A nanobody against an S24 family peptidase from Luteibacter

The target was an S24 family peptidase from Luteibacter, possibly a single domain of the full protein, and the binder was a nanobody of 117 residues.

Target sequence: MGNELHASRASHEQLTELLSPSSQIRRLRVLDDAMRGTICAGDIITVDTGNRDIDSGHCYLVVSEGAVRVRRLSFEGAVLSVNADSPDKTSYPDAIVAAGADDFVVLGRVIDRQGDKGL

Starting nanobody: QVQLQESGGGLVQAGGSLRLSCKASGITFSRALLTWYRQAPGKERELVALIFGKSFIITVDSVKGRFTISRDNVQNTVYLEMNNLKPEDTAVYYCNARGNSGNGDYWGQGTQVTVSS

Modelled complex:
């Protein structure tokens, strides 16, 4: 049992498919409101897993603090800001990641969002 | 610059065990997303297990409970411990590493695992 970090069963299947070498474009359902204002829980995002270069101000799928998250990334000098768009900073705090951090990796760039509630 | 070398493959009877190793130079494994993939003859390469950071570990359902990924950051080595091997585990196993960001994946050359019935 123990202290393994596990995504939900659906998230595990999505992550293994996301990291499959057979396709670079993946669609994922977003499960929280961290990016509220931009992406809502329940939205389907399209992720380009072949694009892991960070372009400041854009949204990325990342592993951060042991979990898969959608965040907005920006360089601020030598450090990377890892920001949630939600104004609820108690639930979704922003973070700073130093170069070479051992708890952060980019999985791909969010290139599209589809949700009924934003229409 | 980045070099990955797998080892530990071989021929084993069903029910047996093997431990694969992947040793790296030119990349710091403590800061990398490390993944084992495998490719059976005539099939596409598929993810087997990954490890990142202290405790982010994914193991696919078909090998869950039988395979364990781990790493040794001092030796810059990632391991795949394979137990209760089955003929369907027969494949070339590949080590893959990715840094925190950027578009480059690094691959080893692969190690053959053959499980006889």
């Amino acid at each position: 049992m123990g202290n393994e970090l596990h995504a939900s069963r659906a998230s595990h299947e999505q992550l293994t498919e996301l990291l499959s070498p057979s396709s670079q474009i993946r669609r994922l359902r977003v499960l929280d409101d961290a990016m509220r204002g931009t992406i809502c829980a329940g939205d389907i995002i399209t992720v380009d897993t072949g694009n892991r270069d960070i372009d400041s101000g854009h949204c990325y799928l990342v592993v951060s603090e042991g979990a898969v998250r959608v965040r907005r990334l920006s360089f601020e000098g030598a450090v990377l800001s890892v920001n949630a768009d939600s104004p609820d900073k108690t639930s979704y705090p922003d973070a700073i990641v130093a170069a070479g951090a051992d708890d952060f990796v980019v999985l791909g760039r969010v290139i599209d969002r589809q949700g009924d509630k934003g229409l | 610059q980045v070099q990955l070398q797998e080892s530990g493959g071989g021929l084993v009877q069903a029910g047996g065990s093997l431990r694969l190793s992947c040793k790296a130079s030119g990349i710091t494994f403590s800061r990398a997303l490390l993944t084992w993939y495998r490719q059976a003859p005539g099939k596409e390469r598929e993810l087997v297990a990954l490890i990142f950071g202290k405790s982010f570990i994914i193991t696919v359902d078909s090998v869950k409970g039988r395979f364990t990924i781990s790493r040794d950051n001092v030796q810059n080595t990632v391991y795949l411990e394979m137990n209760n091997l089955k003929p369907e585990d027969t494949a070339v196993y590949y080590c893959n590493a990715r840094g925190n960001s950027g578009n480059g994946d690094y691959w080893g050359q692969g190690t053959q695992v053959t499980v006889s019935s």

The site combined a helical face (target H12, L15, T16 and L19), hydrophobic strands (including target V63, F104, V105 and V106) and loops bearing charges (target R52, D53, D102 and D103). The nanobody's framework and CDR2 covered the helix, CDR2 also lay on the strands, and CDR3 ran from target V106 to target R52. Numbering is sequential along each chain, with no antibody scheme, and residues belong to the binder unless marked as the target's. Every structure and every effect on binding was computed, and none was measured.

The starting design served as the current lead. The first variant combined L to F at position 33 in CDR1 with G to Y at position 99 and S to H at position 101 in CDR3. L33 had rested on target V105, G99 had grazed it, and S101 had sat against target I54 and V106. The prediction flagged a possible large loss of affinity, and the variant was dropped. No reliable pose emerged. Each substitution added bulk, so crowding was plausible, but none could be blamed individually.

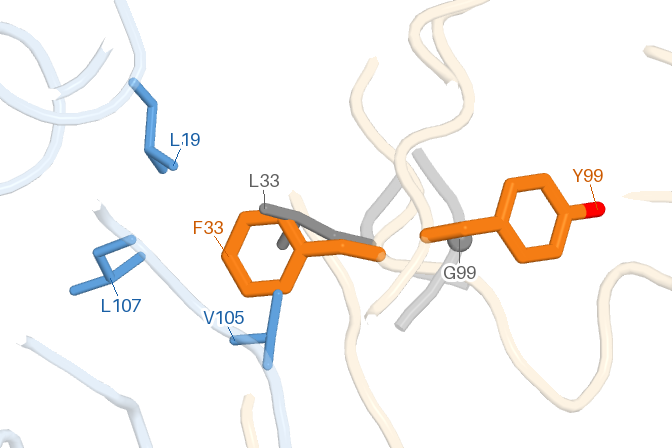
L to F at position 33 and G to Y at position 99 are shown near target L19, V105 and L107, with old side chains gray, new ones orange and target residues blue. Only one of the repeated predictions is pictured each time, with dashes for its possible hydrogen bonds; the text counts only contacts that most of the models share.

Next came S to L at position 55, where the CDR2 serine had only brushed target L5. Carrying this substitution, the binder was predicted to bind worse than the current lead, which was kept. The variant could not be placed with confidence, and so faint an original contact did not explain the loss.

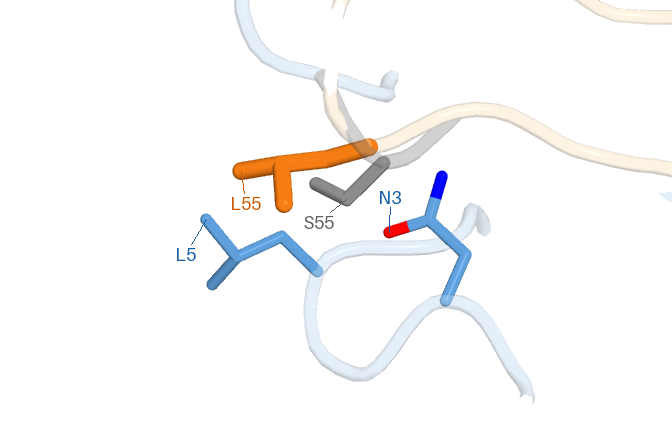
S to L at position 55 is shown with target N3 and L5.

S to G at position 101 removed the small side chain lying against target I54 and V106. The model expected binding to fall sharply, and the serine stayed. There was no dependable complex to inspect. Glycine may have both given up a close fit and made CDR3 more flexible, raising the cost of holding the loop in its bound shape.

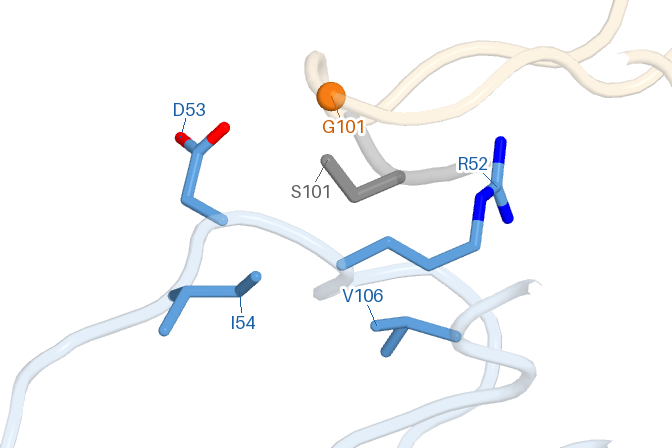
S to G at position 101 is shown with target R52, D53, I54 and V106.

Another variant joined I to R at position 57, G to Y at position 102 and G to W at position 104. I57 in CDR2 had skimmed target L5. In CDR3, G102 had hydrogen-bonded through its backbone to target R52, which G104 scarcely reached. Predicted affinity appeared far lower than that of the current lead, and the set was discarded. No convincing pose was found. Glycine allows backbone angles that other residues tolerate poorly, so the aromatics may have distorted the loop, although the arginine could also have contributed.

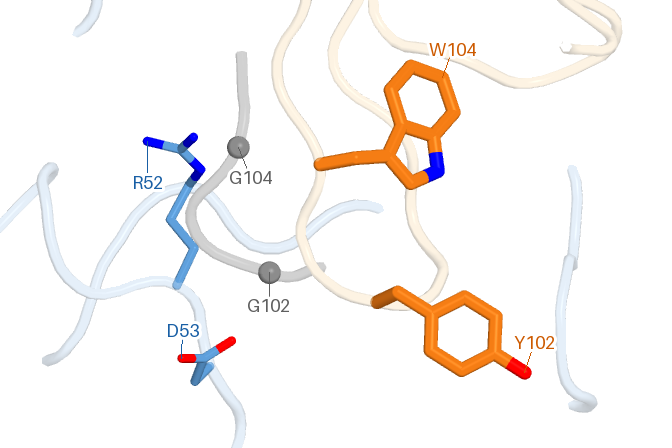
G to Y at position 102 and G to W at position 104 are laid onto the earlier design's pose, beside target R52 and D53.

I to F at position 58 enlarged a CDR2 residue that lay on target H12 and L15. In the prediction, it rendered the binder neither appreciably stronger nor weaker, and it was not adopted. F58 touched the same helix residues, while framework V60 lost its contact with target T16. The ring apparently found nothing more to grip.

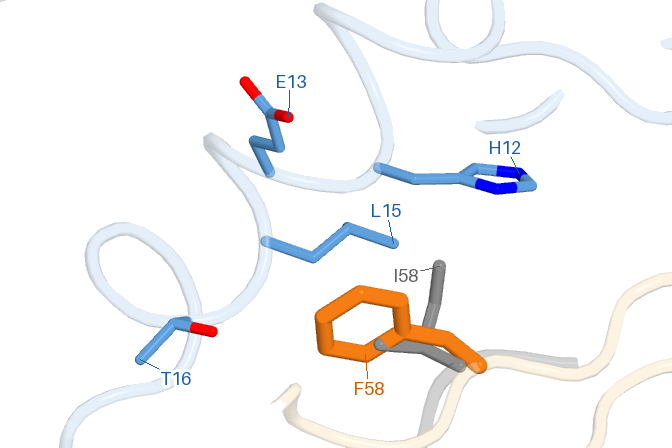
I to F at position 58 is shown with target H12, E13, L15 and T16.

I to V at position 58 shortened the same side chain over target H12 and L15. Following this substitution, the binder was expected to bind about as tightly as the current lead, which kept its isoleucine. V58 held target H12 but no longer reached target L15. Taken with the phenylalanine result, this suggested a position tolerant of hydrophobic side chains of different sizes.

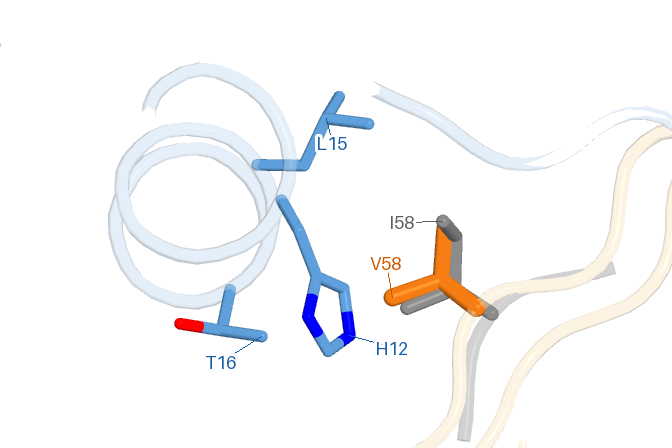
I to V at position 58 is shown with target H12, L15 and T16.

F to L at position 52 changed the CDR2 residue seated among target V63, D103, F104 and V105. The prediction flagged a possible affinity gain, and this variant became the current lead. L52 kept the same partners, and neighbouring G53 gained a backbone-to-backbone hydrogen bond with target D102. The smaller side chain probably preserved the hydrophobic packing while letting the loop settle into position for that bond.

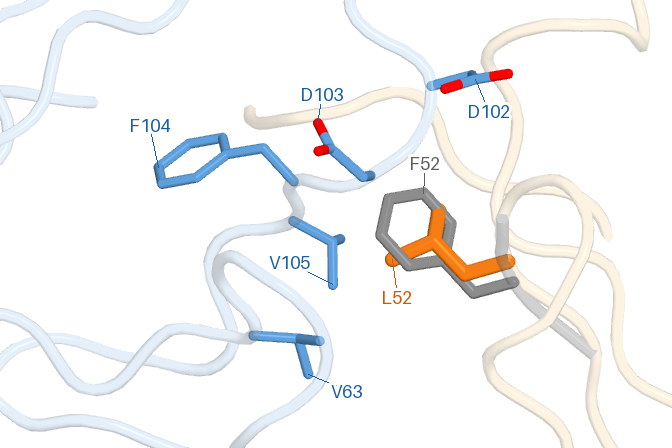
F to L at position 52 is shown with target V63, D102, D103, F104 and V105.

On that background came S to G at position 30, L to T at position 52 and G to H at position 99. L52 had occupied the patch around target V63 and F104, while S30 in CDR1 and G99 had made glancing contact with target D102 and V105, respectively. Carrying these substitutions, the binder was predicted to bind far worse than the current lead, and none was kept. Its placement was uncertain. A short, polar threonine may have covered the hydrophobic patch poorly, but its effect was not isolated.

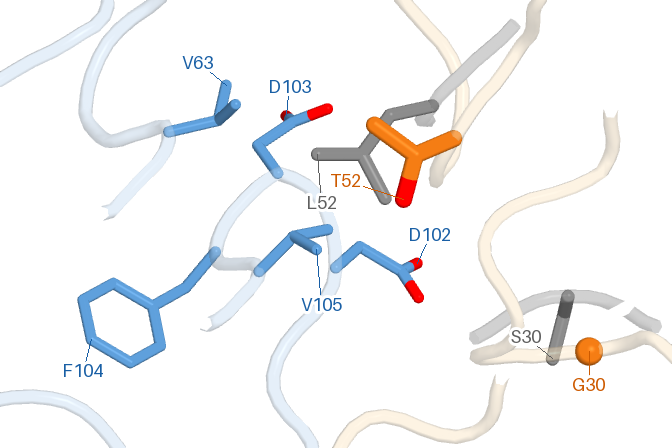
L to T at position 52 and S to G at position 30 are shown with target V63, D102, D103, F104 and V105.

S to R at position 30 was then combined with I to T at position 58 and G to L at position 104. In the current lead, I58 leaned on target L15, and S30 and G104 just reached target D102 and R52, respectively. For this set, the model expected binding to fall steeply, so it was rejected. R30 and L104 remained marginal contacts, and T58 touched target H12 instead. L50 picked up target L15, but L52 lost target F104. Looser packing on the strands may have mattered, though these modest shifts hardly accounted for so large a drop.

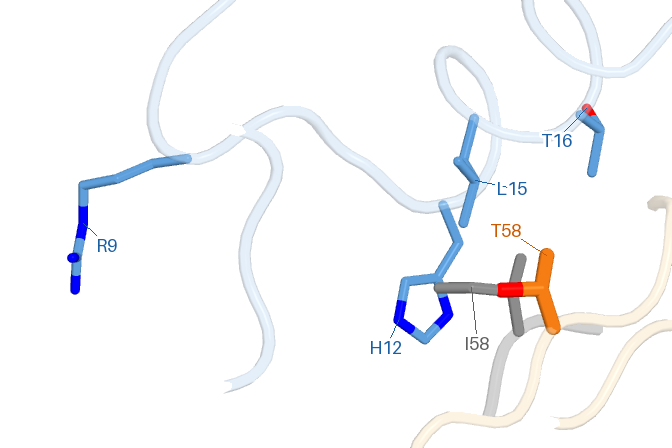
I to T at position 58 is shown with target R9, H12, L15 and T16.

The next variant carried L to W at position 52, I to D at position 57 and S to M at position 101. L52 had contacted target V63, D103, F104 and V105, I57 had no consistent partner, and S101 had adjoined target I54 and V106. Computed affinity seemed far below that of the current lead, which stood. The model settled on no clear pose. Tryptophan and methionine may have overfilled spaces suited to smaller residues, and the new charge at position 57 could not be ruled out.

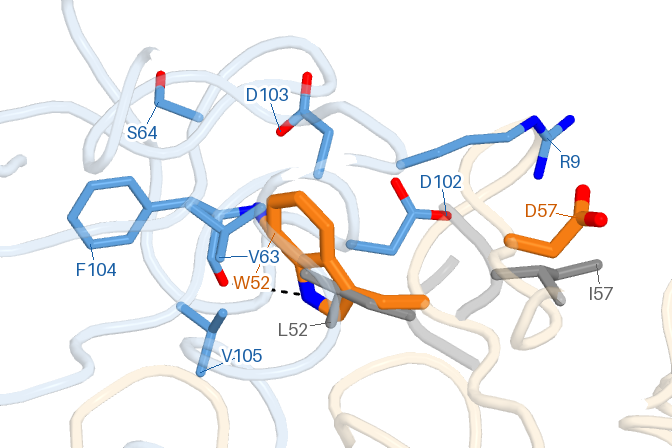
L to W at position 52 and I to D at position 57 are shown with target residues including R9, V63, F104 and V105.

Within CDR3, R to Q at position 98 accompanied S to T at position 101 and G to S at position 102. R98 had lain against target R52 despite their like charges, S101 had met target I54 and V106, and the G102 backbone had hydrogen-bonded to target R52. The substitutions rendered the binder weaker in the prediction and were left behind. Q98 still touched target R52 and gained a hydrogen bond to the backbone of target V106. However, T101 kept only target I54, and S102 merely brushed target R52 and D53. N100 gained contact with target V105 but lost its bond to target F104, and L50 left target L19. Disturbed backbone bonding probably outweighed any relief of charge repulsion.

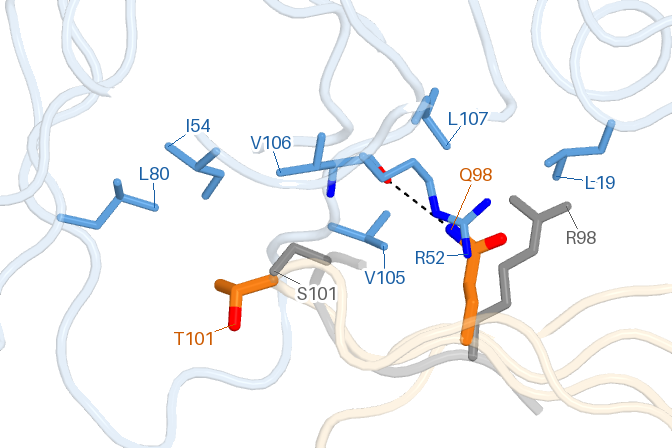
S to T at position 101 and R to Q at position 98 are shown with target residues including R52, I54, V105 and V106.

G to L at position 53 was tried with R to S at position 98 and S to R at position 101. G53 had supplied the backbone bond to target D102, R98 had flanked target R52, and S101 had fitted against target I54 and V106. Following these substitutions, the binder was expected to bind far less tightly, and the current lead remained. Without a trustworthy pose the cause stayed open, but a long cation at position 101 seemed ill suited to a hydrophobic spot near target R52.

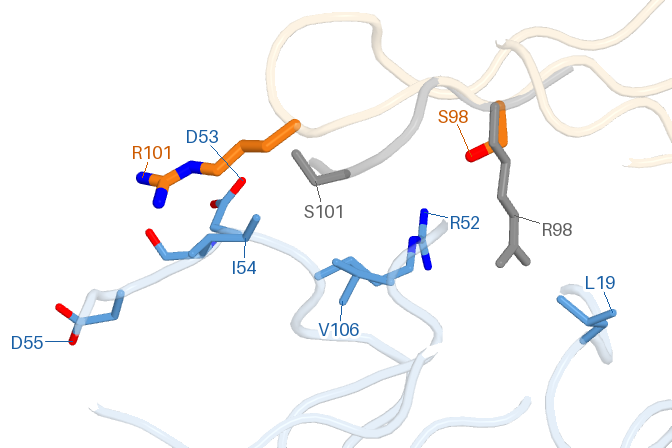
S to R at position 101 and R to S at position 98 are laid onto the earlier design's pose, near target R52, D53, I54 and V106.

R to K at position 31 conserved the charge of a CDR1 residue resting on target G100. The prediction flagged little or no change in affinity, and arginine was retained. K31 made the same contact, suggesting that either long, basic side chain would serve. L50 lost target L19 here too, apparently at little cost.

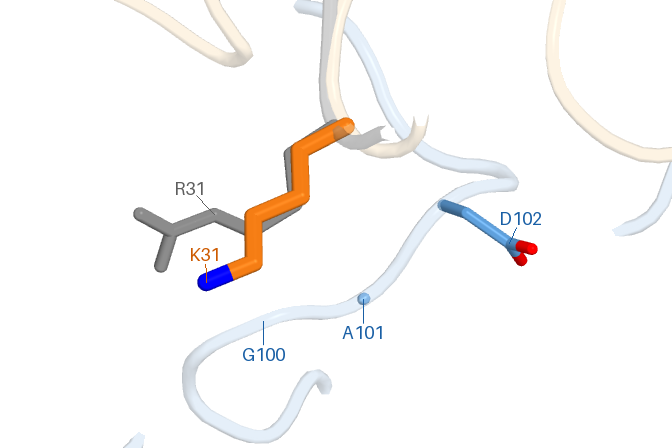
R to K at position 31 is shown with target G100, A101 and D102.

L to K at position 52 put a positive charge where leucine had met target V63, D103, F104 and V105. Carrying the lysine, the binder was predicted to bind far worse than the current lead, so leucine stayed. No credible pose resulted. Although acidic target residues lay nearby, the patch was mostly hydrophobic, and stripping water from a charge there probably cost more than a salt bridge could repay.

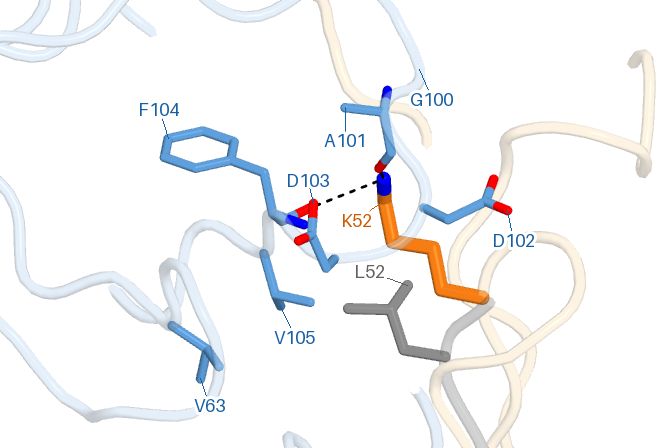
L to K at position 52 is shown with target residues including V63, D102, D103, F104 and V105.

I to P at position 57 came with I to L at position 58 and N to S at position 103. I57 had lacked a stable contact, I58 had touched target L15, and N103 in CDR3 had hydrogen-bonded to target R52 and D53. The model expected binding to fall greatly, and the variant was set aside. Its bound arrangement was unresolved. Proline lacks a backbone amide hydrogen and may have distorted the end of CDR2, though it was never tested alone.

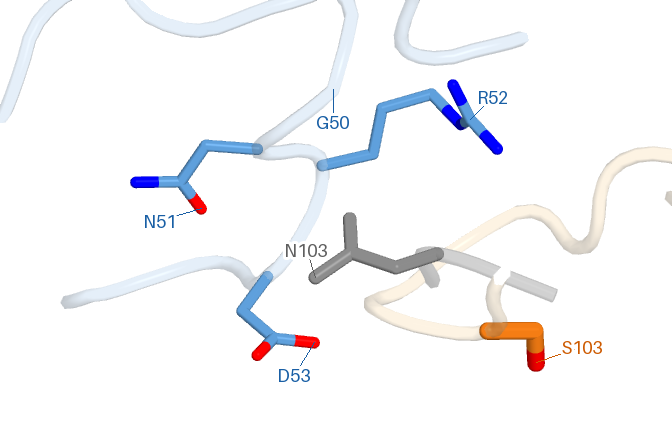
N to S at position 103 is shown with target G50, N51, R52 and D53.

S to R at position 30 was also combined with N to S at position 100 and N to E at position 103. S30 had grazed target D102, N100 had hydrogen-bonded to the backbone of target A101, F104 and V106, and N103 had bonded to target R52 and D53. Predicted affinity appeared higher than that of the current lead, and all three substitutions were carried forward. R30 lay against target D102, formed a salt bridge with it and hydrogen-bonded to the backbone of target G100. S100 and E103 kept only bonds made by their own backbones, to target V106 and R52, respectively. R31 gained target A101 and D102, and L50 moved from target L19 to target L15. The charge of R98 no longer sat close to target R52, although G102 lost part of its bonding to that residue. The salt bridge plausibly helped, but R30 had not formed it in the earlier combination, so the credit belonged to the set.

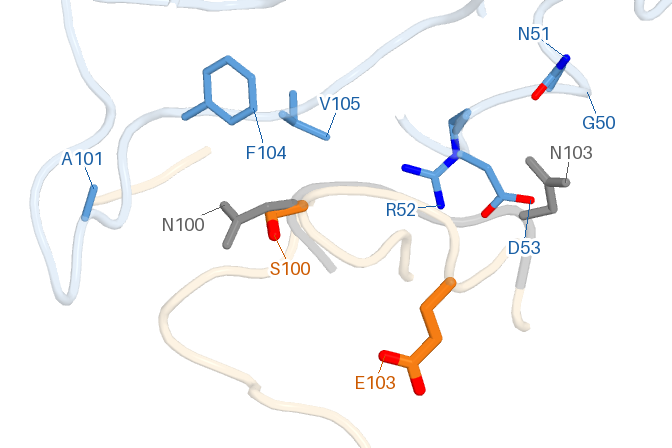
N to S at position 100 and N to E at position 103 are shown with target residues including R52, D53, A101 and F104.

This variant was the best overall, carrying S to R at position 30, F to L at position 52, N to S at position 100 and N to E at position 103. It was predicted to bind far better than the starting design, with moderate confidence in the modelled interface.

Final nanobody: QVQLQESGGGLVQAGGSLRLSCKASGITFRRALLTWYRQAPGKERELVALILGKSFIITVDSVKGRFTISRDNVQNTVYLEMNNLKPEDTAVYYCNARGSSGEGDYWGQGTQVTVSS

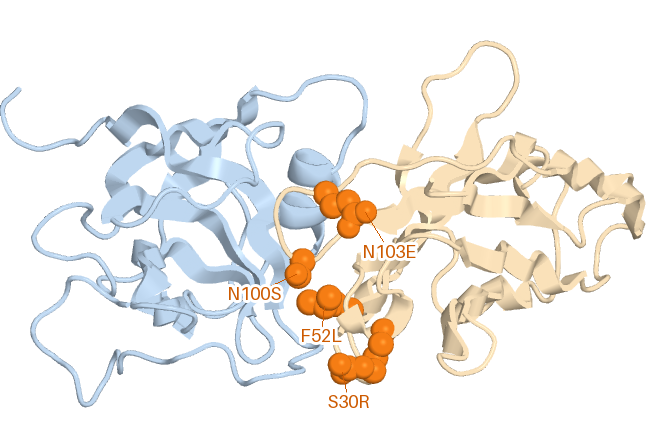
The whole final complex is shown with the target pale blue, the binder pale orange and the side chains that differ from the start as orange spheres.

Overall, the predictions favored a hydrophobic centre bordered by backbone hydrogen bonds. Position 52, over target V63, F104 and V105, did best with a medium aliphatic side chain, beside a G53 that bonded to target D102. L33 and F56 added packing on the strands, and framework Y37, R45, L47 and W107 covered the region from target T16 to P21, though none of these was tested alone. Position 58 accepted valine, isoleucine or phenylalanine. In CDR1, the favored design placed basic residues at positions 30 and 31 near target D102. In CDR3, it kept small residues at positions 99 to 102, notably serine at 101, and these together with E103 bonded through the backbone to target V106 and R52. The predictions argued directly against lysine at position 52, leucine at 55 and glycine at 101. Less directly, since the evidence came from combined substitutions, they argued against enlarging S101 or replacing the glycines at positions 53, 99, 102 and 104.